# Heavy-chain and light-chain mutations in an antibody Fv against a carrier domain-containing protein

The target was a carrier domain-containing protein from Actinomycetes.

Target sequence: MPDRASLTAFVTDSLAEFGAEPGLITPDATFEDLEIDSLDLVELGQAVKRRYGIQVRPKDMDGVKTVGEALDVICRTAGI

Starting Fv, numbered sequentially along each chain: VH: QVQLQESGPGLVKPSETLSLTCTVSGFLVEDYFLHWVRQAPGKGLEWLGVIFRATDTFYNTPFTSRLTISVDTSKNQFSLKLSSVTAADTAVYYCARQDQWAIKHWGQGTLVTVSS VL: EIVLTQSPDFQSVTPKEKVTITCRASQSVHWKLHWYQQKPDQSPKLLIKHASTLQSGIPSRFSGSGSGTDFTLTINSLEAEDAATYYCQQSLGSLWTFGQGTKLEIK

Modelled complex:
Amino acid sequence: MPDRASLTAFVTDSLAEFGAEPGLITPDATFEDLEIDSLDLVELGQAVKRRYGIQVRPKDMDGVKTVGEALDVICRTAGI
Amino acid sequence: QVQLQESGPGLVKPSETLSLTCTVSGFLVEDYFLHWVRQAPGKGLEWLGVIFRATDTFYNTPFTSRLTISVDTSKNQFSLKLSSVTAADTAVYYCARQDQWAIKHWGQGTLVTVSS
Amino acid sequence: EIVLTQSPDFQSVTPKEKVTITCRASQSVHWKLHWYQQKPDQSPKLLIKHASTLQSGIPSRFSGSGSGTDFTLTINSLEAEDAATYYCQQSLGSLWTFGQGTKLEIK
């Protein structure tokens, strides 16, 4: 089970591989500003599940707009 | 090791349904975006569609009325059905797994011929 | 639909030459443009992801550049084994497309 720091690093690296500008990936960054669309977010969720076994339901992502908000949901789902 | 293998009939009669299965190993079908791509003899690659999260699909526009992509999680397989085929549907069909927005893992391809 | 137009369609080349293949998109795909190599009777092979990221196991003579609508694949010193058809592909949104392909032959 990851801690929040290692999860944050993995999510940041994943978003960079999806094409987001690495220097702009911060907790306050919106996915819209990073040019990360809803399908990119599905791919991110699948990557997190593959790496850590953490499965976030699509409903739990409703209204999530920032990287920090997504990390909060993933951490809450994993109990970390 | 990631592997994908297409299987199905190599000959289909016009107006019938082309049906292919992709058997995979090394990953679970529900964990990835999974694609079908075809290539008519001597022609370029044509993207057909994608399935993800076991049930969600997008199909290339010319195929929206004829194409069904589906997943069988119990067998760890995904499938293609293309209805009302004509000779224009003769092609090598590839199943493929997306890896971060590009297709890194391809099946070997299977030739399907539509002929009387 | 985003149309990808490659140039040239076909090129006959001498070993050791620099080869340049272009891909133009009908609208911006940002950096979501990828390059594949396909040899006869083989499945496509991913060479470059996201315009410029060389894939593991691909020789360093291959490189990619560009963003938005104009992209280039370069082979800096062609080898005989590079005779193949090359495709660009865009992954913006839900509707993917391939370019028509560029066939390279050895003189």
């Amino acid at each position: 089970m990851p801690d929040r720091a290692s999860l944050t690093a993995f999510v940041t690296d994943s978003l960079a591989e999806f094409g987001a500008e690495p220097g702009l990936i911060t907790p306050d960054a919106t996915f819209e500003d990073l040019e990360i669309d809803s399908l990119d977010l599905v791919e991110l969720g699948q990557a997190v599940k593959r790496r850590y076994g953490i499965q976030v339901r699509p409903k739990d992502m409703d209204g999530v707009k920032t990287v920090g908000e997504a990390l909060d949901v993933i951490c809450r789902t994993a109990g970390i | 090791q990631v592997q994908l293998q297409e299987s199905g009939p190599g000959l289909v009669k016009p107006s019938e349904t082309l049906s292919l299965t992709c058997t995979v190993s090394g990953f679970l079908v529900e964990d990835y975006f999974l694609h079908w791509v075809r290539q008519a003899p001597g022609k370029g690659l044509e993207w057909l569609g994608v399935i993800f999260r076991a049930t969600d699909t997008f199909y290339n526009t010319p195929f929206t009325s004829r194409l069904t992509i589906s997943v069988d999680t119990s067998k760890n397989q995904f499938s293609l059905k293309l209805s009302s085929v004509t000779a224009a549907d003769t092609a090598v069909y590839y199943c493929a797994r997306q890896d971060q927005w590009a297709i890194k893992h391809w099946g070997q391809g299977t030739l399907v011929t539509v002929s009387s | 639909e985003i149309v990808l137009t490659q140039s040239p369609d076909f090129q006959s080349v001498t070993p050791k030459e620099k080869v340049t293949i272009t891909c133009r998109a009908s609208q911006s795909v940002h950096w979501k443009l990828h390059w594949y190599q396909q040899k006869p009777d083989q499945s496509p092979k991913l060479l470059i992801k996201h315009a410029s990221t060389l894939q593991s196991g691909i020789p360093s003579r291959f490189s990619g550049s560009g963003s938005g609508t104009d992209f280039t694949l370069t082979i800096n010193s062609l080898e005989a084994e590079d005779a193949a058809t090359y495709y660009c592909q865009q992954s913006l949104g839900s509707l993917w497309t391939f370019g028509q392909g560029t066939k390279l032959e050895i003189k």

Every structure and every effect on binding described here was predicted computationally, and none was measured.

## Heavy-chain D31K and Y32Q

The first variant combined heavy-chain D31K and Y32Q and was predicted to be severely damaging. In the starting design, heavy-chain Asp31 formed a salt bridge with target Lys49 and backbone hydrogen bonds to target Gln46 and Arg50, while heavy-chain Tyr32 lay against Arg50 and hydrogen-bonded to it. The variant could not be placed reliably on the target, and the loss could not be assigned to either mutation alone.

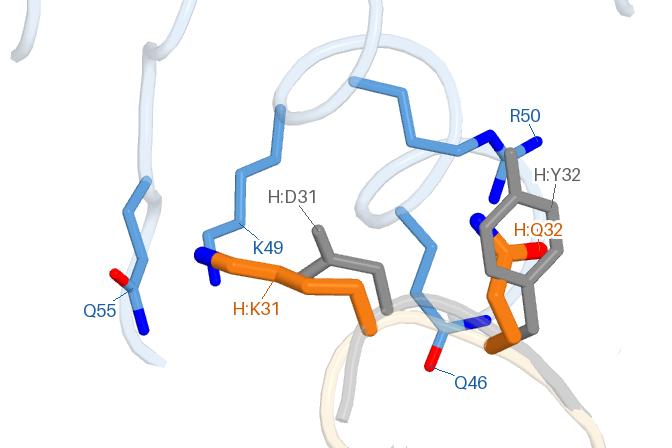
Heavy-chain D31K and Y32Q laid onto the earlier pose near target Gln46, Lys49 and Arg50, with old side chains in gray, new ones in orange and target residues in blue. Throughout, dashed lines are the polar contacts of just the one model drawn; a bond that most other predictions lack is treated as absent in the text.

## Heavy-chain Y32H

On its own, heavy-chain Y32H was predicted to weaken binding greatly. No dependable binding geometry emerged, but the smaller histidine ring may have been unable to reproduce both the packing and the hydrogen bond that tyrosine offered target Arg50.

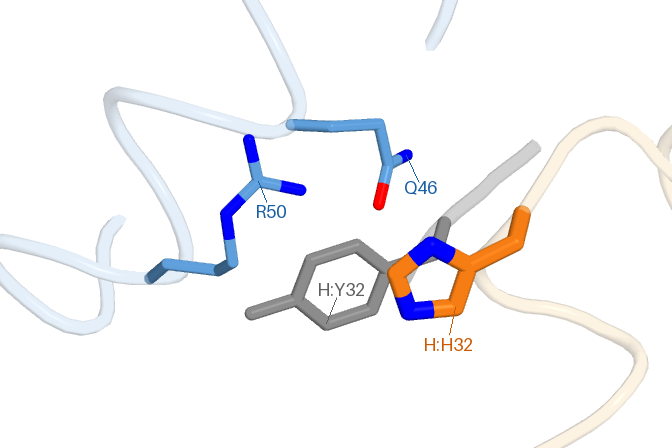
Heavy-chain Y32H beside target Gln46 and Arg50.

## Light-chain K32Y

Light-chain K32Y was predicted to destabilize the complex severely, so the starting design remained the running best. Light-chain Lys32 had formed a salt bridge with target Asp40, which a neutral tyrosine cannot do. Loss of this charge pair was a plausible cause, although the variant's own contacts could not be established.

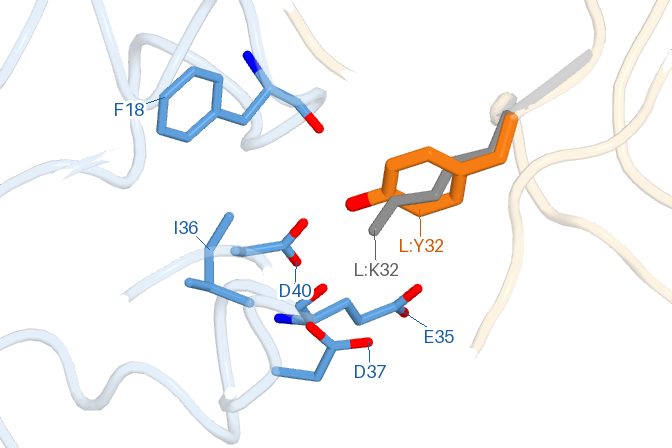
Light-chain K32Y laid onto the earlier pose near target Glu35, Asp37 and Asp40.

## Light-chain H30R

The light-chain mutation H30R was predicted to be advantageous and entered the running best. Histidine had hydrogen-bonded to Glu35, in a loop of the target, and arginine replaced that bond with a salt bridge. A long side chain that stays positively charged at neutral pH probably suited the carboxylate better than a mostly uncharged imidazole.

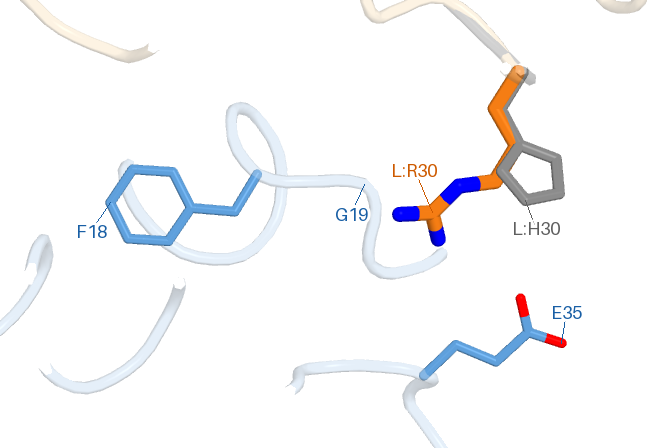
Light-chain H30R near target Phe18, Gly19 and Glu35, with the old binder laid onto the new pose.

## Light-chain G93N

A large loss of binding was predicted for light-chain G93N, which was not kept. Gly93, in CDR-L3, had only grazed target Asp37 and Leu39, and the variant had no reliable placement, so the contacts did not explain the result. The loop may have needed the small size or backbone freedom of glycine.

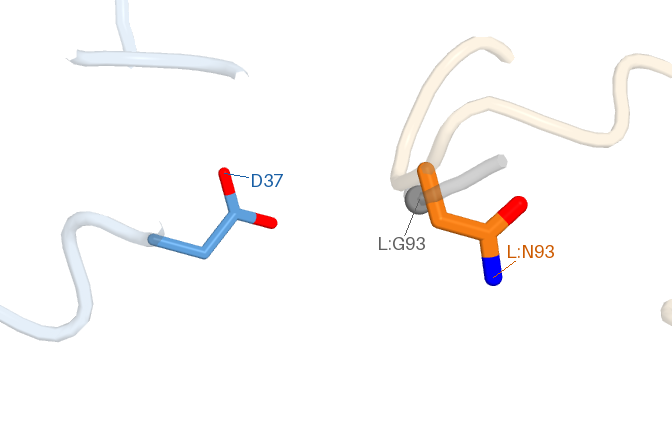
Light-chain G93N beside target Asp37.

## Heavy-chain R53L

Heavy-chain R53L was predicted to strengthen binding greatly and joined light-chain H30R in the running best. Arginine at this CDR-H2 position had rested only on target Val42, whereas leucine also reached target Gln46 and Pro58. Valine and proline present nonpolar surfaces, which probably favored a branched hydrocarbon over a charged group that is costly to remove from water.

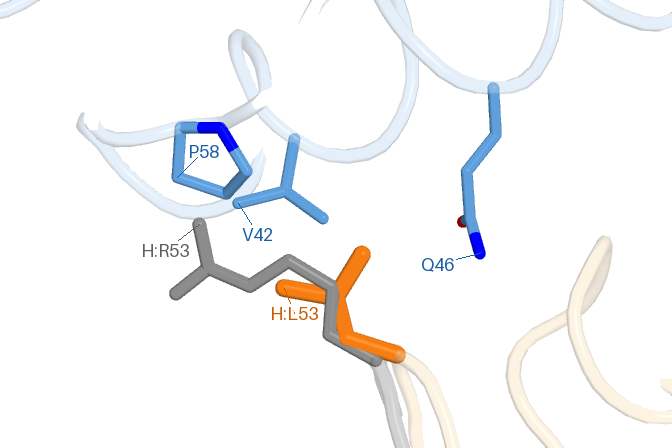
Heavy-chain R53L among target Val42, Gln46 and Pro58.

## Light-chain R30Y

Light-chain R30Y was predicted to weaken binding, and arginine was retained. Tyrosine still lay against target Glu35, as arginine had, but the salt bridge was gone. Together with the earlier comparison against histidine, this suggested that positive charge mattered more here than contact alone.

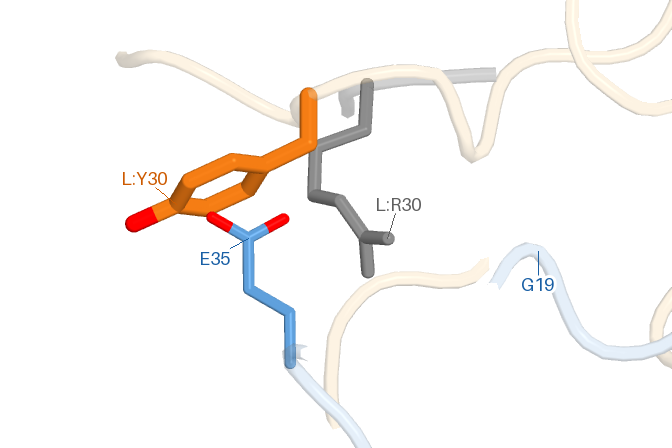
Light-chain R30Y near target Gly19 and Glu35.

## Heavy-chain Y32D

The variant carrying heavy-chain Y32D was predicted to be far less stable in complex than the running best. Aspartate exchanged the packing of tyrosine against target Arg50 for a salt bridge. However, heavy-chain Asp31 lost its backbone hydrogen bond and packing with Arg50, and heavy-chain Gln100 no longer rested on target Glu17. The new charge pair apparently could not make up for the missing ring and these other contacts.

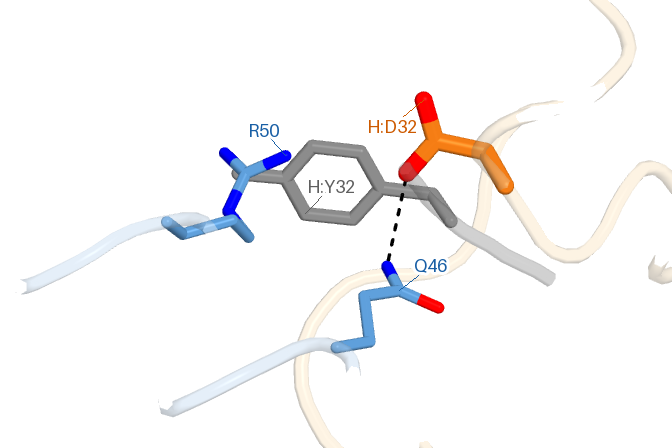
Heavy-chain Y32D beside target Gln46 and Arg50.

## Heavy-chain D31Y and Y32Q

Together, heavy-chain D31Y and Y32Q were predicted to be highly damaging. The original pair had engaged target Gln46, Lys49 and Arg50, whereas the variant yielded no trustworthy arrangement. Both CDR-H1 double mutants shared Y32Q, which cast suspicion on the loss of Tyr32 without isolating it.

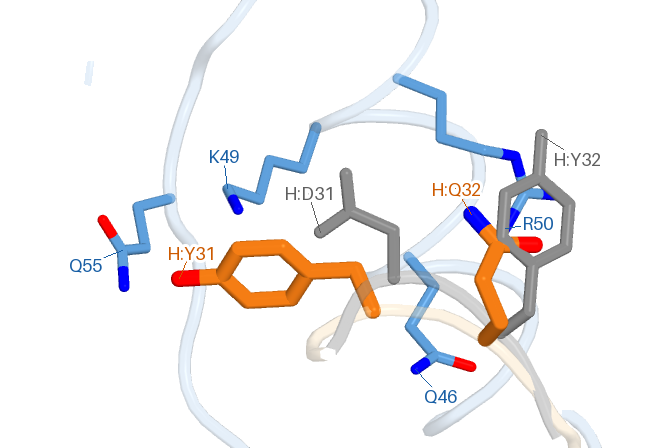
Heavy-chain D31Y and Y32Q laid onto the earlier pose near target Gln46, Lys49 and Arg50.

## Heavy-chain Y32H in the H30R and R53L background

When heavy-chain Y32H was applied to the updated running best, it was predicted to weaken binding, though less sharply than before. Histidine lay against target Arg50 just as tyrosine did, so the contacts alone did not account for the difference. The larger tyrosine ring may have provided a better surface for the guanidinium group.

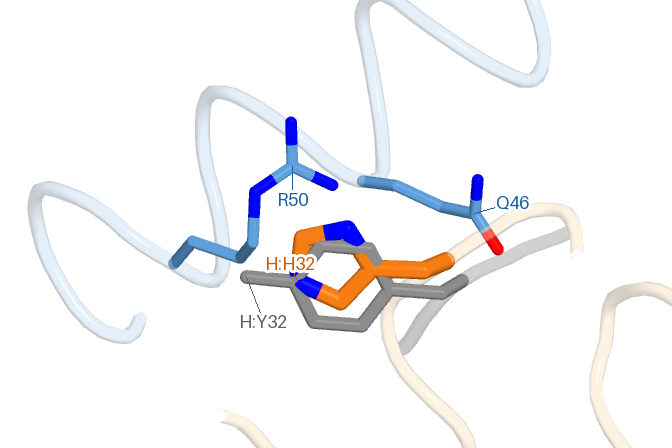
Heavy-chain Y32H shown with target Gln46 and Arg50.

## Heavy-chain Q100A and W101G

The paired CDR-H3 mutations, heavy-chain Q100A and W101G, were predicted to stabilize the complex greatly, and both were carried forward. Heavy-chain Gln100 had hydrogen-bonded to target Glu17, while Trp101 had covered target Phe18, Leu39, Asp40 and Glu43 and hydrogen-bonded to Asp40. Afterward, the alanine rested on target Glu17 and Phe18, and both new residues hydrogen-bonded through their backbones to target Glu43.

Elsewhere, heavy-chain Gln98 gained packing and a hydrogen bond with the same glutamate, and heavy-chain Tyr32 gained a hydrogen bond to target Arg50. Smaller side chains may have let the loop settle around Glu43, outweighing the lost tryptophan contacts, although the share of each mutation was not resolved.

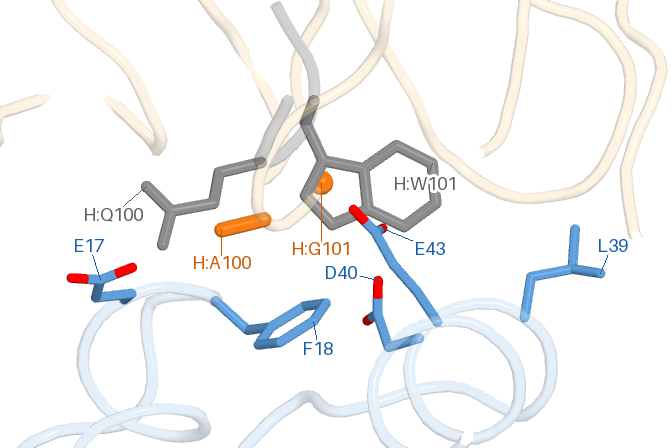
Heavy-chain Q100A and W101G with target Glu17, Phe18, Leu39, Asp40 and Glu43.

## Heavy-chain F58E and Q98Y

Combining heavy-chain F58E with Q98Y was predicted to weaken binding severely. Heavy-chain Phe58 had lain against target Leu39, but glutamate found no lasting partner. The new tyrosine kept the glutamine's interactions with target Glu43, yet heavy-chain Gly101 lost its bond to that residue and heavy-chain Ala100 lost contact with target Phe18. A new contact between heavy-chain Phe33 and target Leu39 did not compensate. Charge beside a nonpolar residue, crowding of CDR-H3, or both could have been responsible.

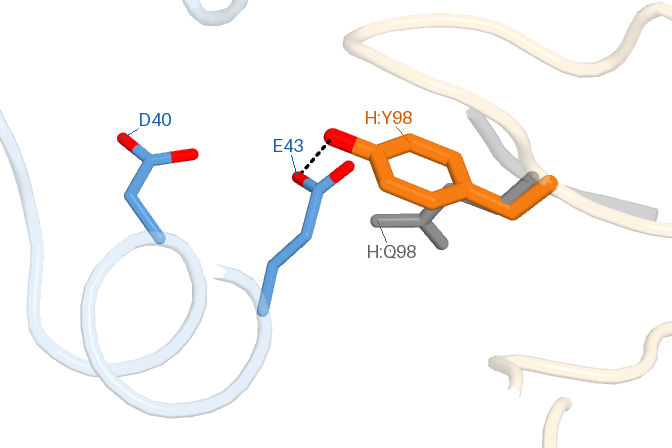
Heavy-chain Q98Y beside target Asp40 and Glu43.

## Heavy-chain G101N and light-chain K32R

Heavy-chain G101N with light-chain K32R was predicted to be tolerated, leaving the running best unchanged. Asparagine traded the glycine's backbone bond to target Glu43 for a hydrogen bond to target Asp40. Arginine preserved the salt bridge with Asp40 and added a bond to the backbone of target Glu35, while heavy-chain Leu53 lost contact with target Gln46. These gains and losses may have roughly cancelled.

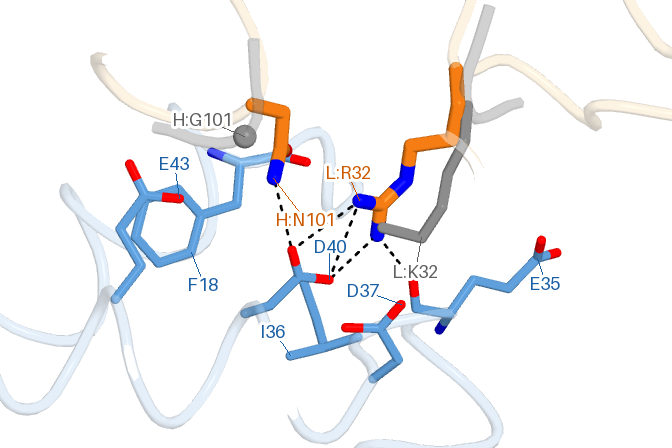
Heavy-chain G101N and light-chain K32R near target Glu35, Asp40 and Glu43.

## Heavy-chain D31E

Predicted binding was essentially unchanged by heavy-chain D31E, which was not adopted. Glutamate kept the backbone hydrogen bond and packing with target Arg50, but the salt bridge to target Lys49 disappeared, as did the contact between heavy-chain Leu53 and target Pro58. The salt bridge therefore seemed to contribute little.

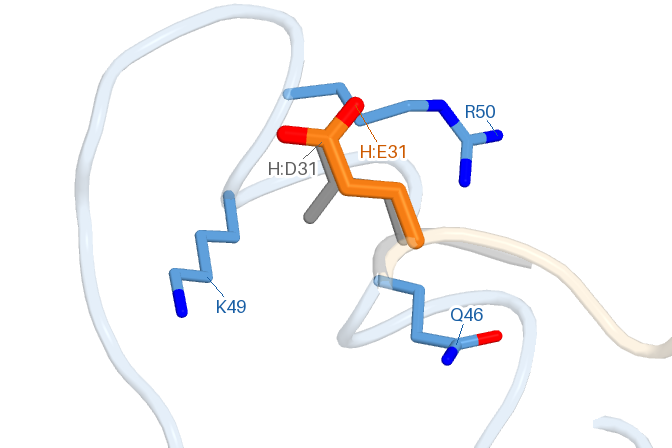
Heavy-chain D31E near target Gln46, Lys49 and Arg50.

## Heavy-chain A100M

Heavy-chain A100M was predicted to be tolerated without benefit, so alanine stayed. Methionine retained the alanine's contacts and extended to target Ser14 and Ala47. Possibly offsetting this, heavy-chain Leu53 lost contact with target Gln46, and light-chain Lys49 lost its hydrogen bond to the backbone of target Glu17. A small side chain was evidently not required here.

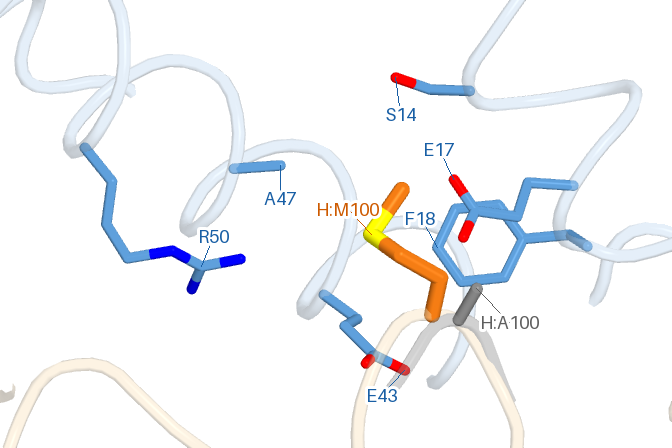
Heavy-chain A100M among target Ser14, Glu17, Phe18, Glu43 and Ala47.

## Heavy-chain F52V

The heavy-chain mutation F52V was predicted to destabilize the complex and was set aside. Phenylalanine in CDR-H2 had covered target Leu39 and Val42, whereas valine scarcely reached Val42. Heavy-chain Phe33 gained contact with target Leu39 but lost Gln46, and heavy-chain Asp31 and Leu53 stopped packing against target Arg50 and Pro58, respectively. Valine was probably too short to fill this nonpolar patch.

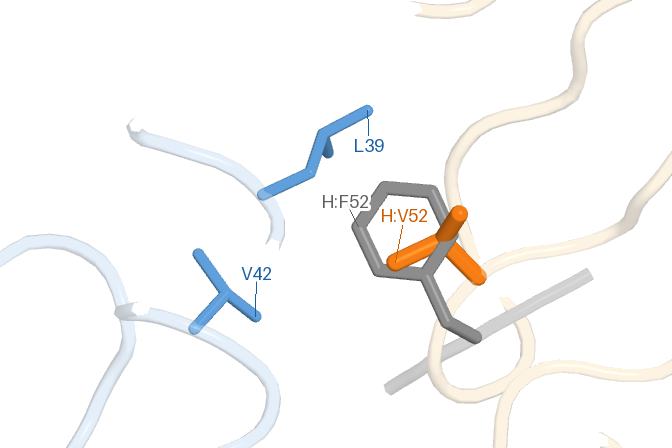
Heavy-chain F52V beside target Leu39 and Val42.

## Heavy-chain D31R and light-chain W31Y

Heavy-chain D31R and light-chain W31Y together were predicted to be neutral and were not carried forward. Arginine gave up the salt bridge with target Lys49 but kept the backbone bond and packing with target Arg50, and tyrosine lay against target Glu35 as tryptophan had. Tolerance of this charge reversal again pointed to Y32Q as the likelier problem in the CDR-H1 double mutants, although the backgrounds differed.

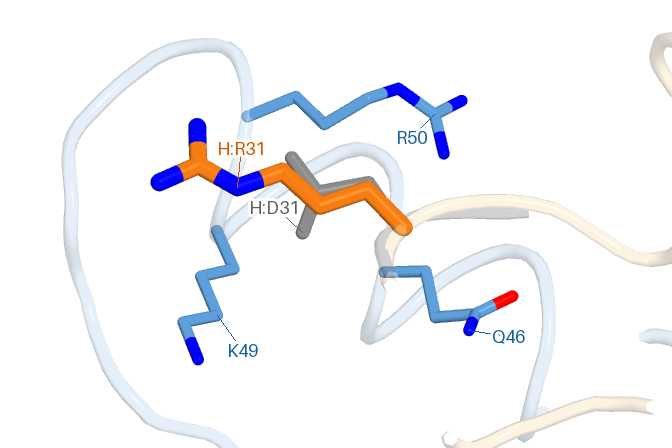
Heavy-chain D31R near target Gln46, Lys49 and Arg50.

## Light-chain H30R with heavy-chain R53L, Q100A and W101G

The best design overall carried these four mutations. It was predicted to bind far more strongly than the starting Fv, and its interface was modelled with confidence.

Final Fv: VH: QVQLQESGPGLVKPSETLSLTCTVSGFLVEDYFLHWVRQAPGKGLEWLGVIFLATDTFYNTPFTSRLTISVDTSKNQFSLKLSSVTAADTAVYYCARQDAGAIKHWGQGTLVTVSS VL: EIVLTQSPDFQSVTPKEKVTITCRASQSVRWKLHWYQQKPDQSPKLLIKHASTLQSGIPSRFSGSGSGTDFTLTINSLEAEDAATYYCQQSLGSLWTFGQGTKLEIK

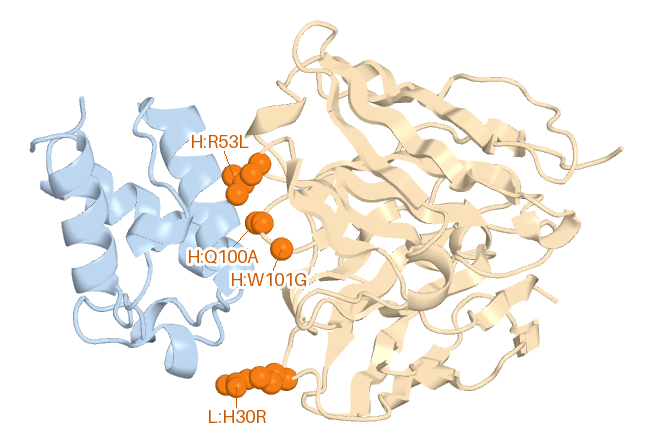
The whole final complex, with the target in pale blue, the binder in pale orange and the side chains that differ from the start as orange spheres.

The predictions favored a binder that matched each part of the site with a different chemistry. The nonpolar surface of target Leu39, Val42 and Pro58 was best served by sizeable hydrophobic side chains, namely heavy-chain Phe52 and Leu53, accompanied by Phe33 and Phe58. Target Glu35 and Asp40 favored positive charges at light-chain positions 30 and 32. Target Arg50 favored tyrosine at heavy-chain position 32, supported by the backbone of position 31. Target Glu43 was best met by hydrogen bonds from heavy-chain Gln98 and the backbone of a CDR-H3 carrying Ala100 and Gly101, with room for methionine at position 100.

The predictions argued against replacing heavy-chain Tyr32, even with a complementary charge, and against shortening heavy-chain Phe52 or keeping arginine at heavy-chain position 53. They also disfavored pairing heavy-chain F58E with Q98Y, exchanging either of those light-chain positive charges for tyrosine, and putting asparagine in place of light-chain Gly93.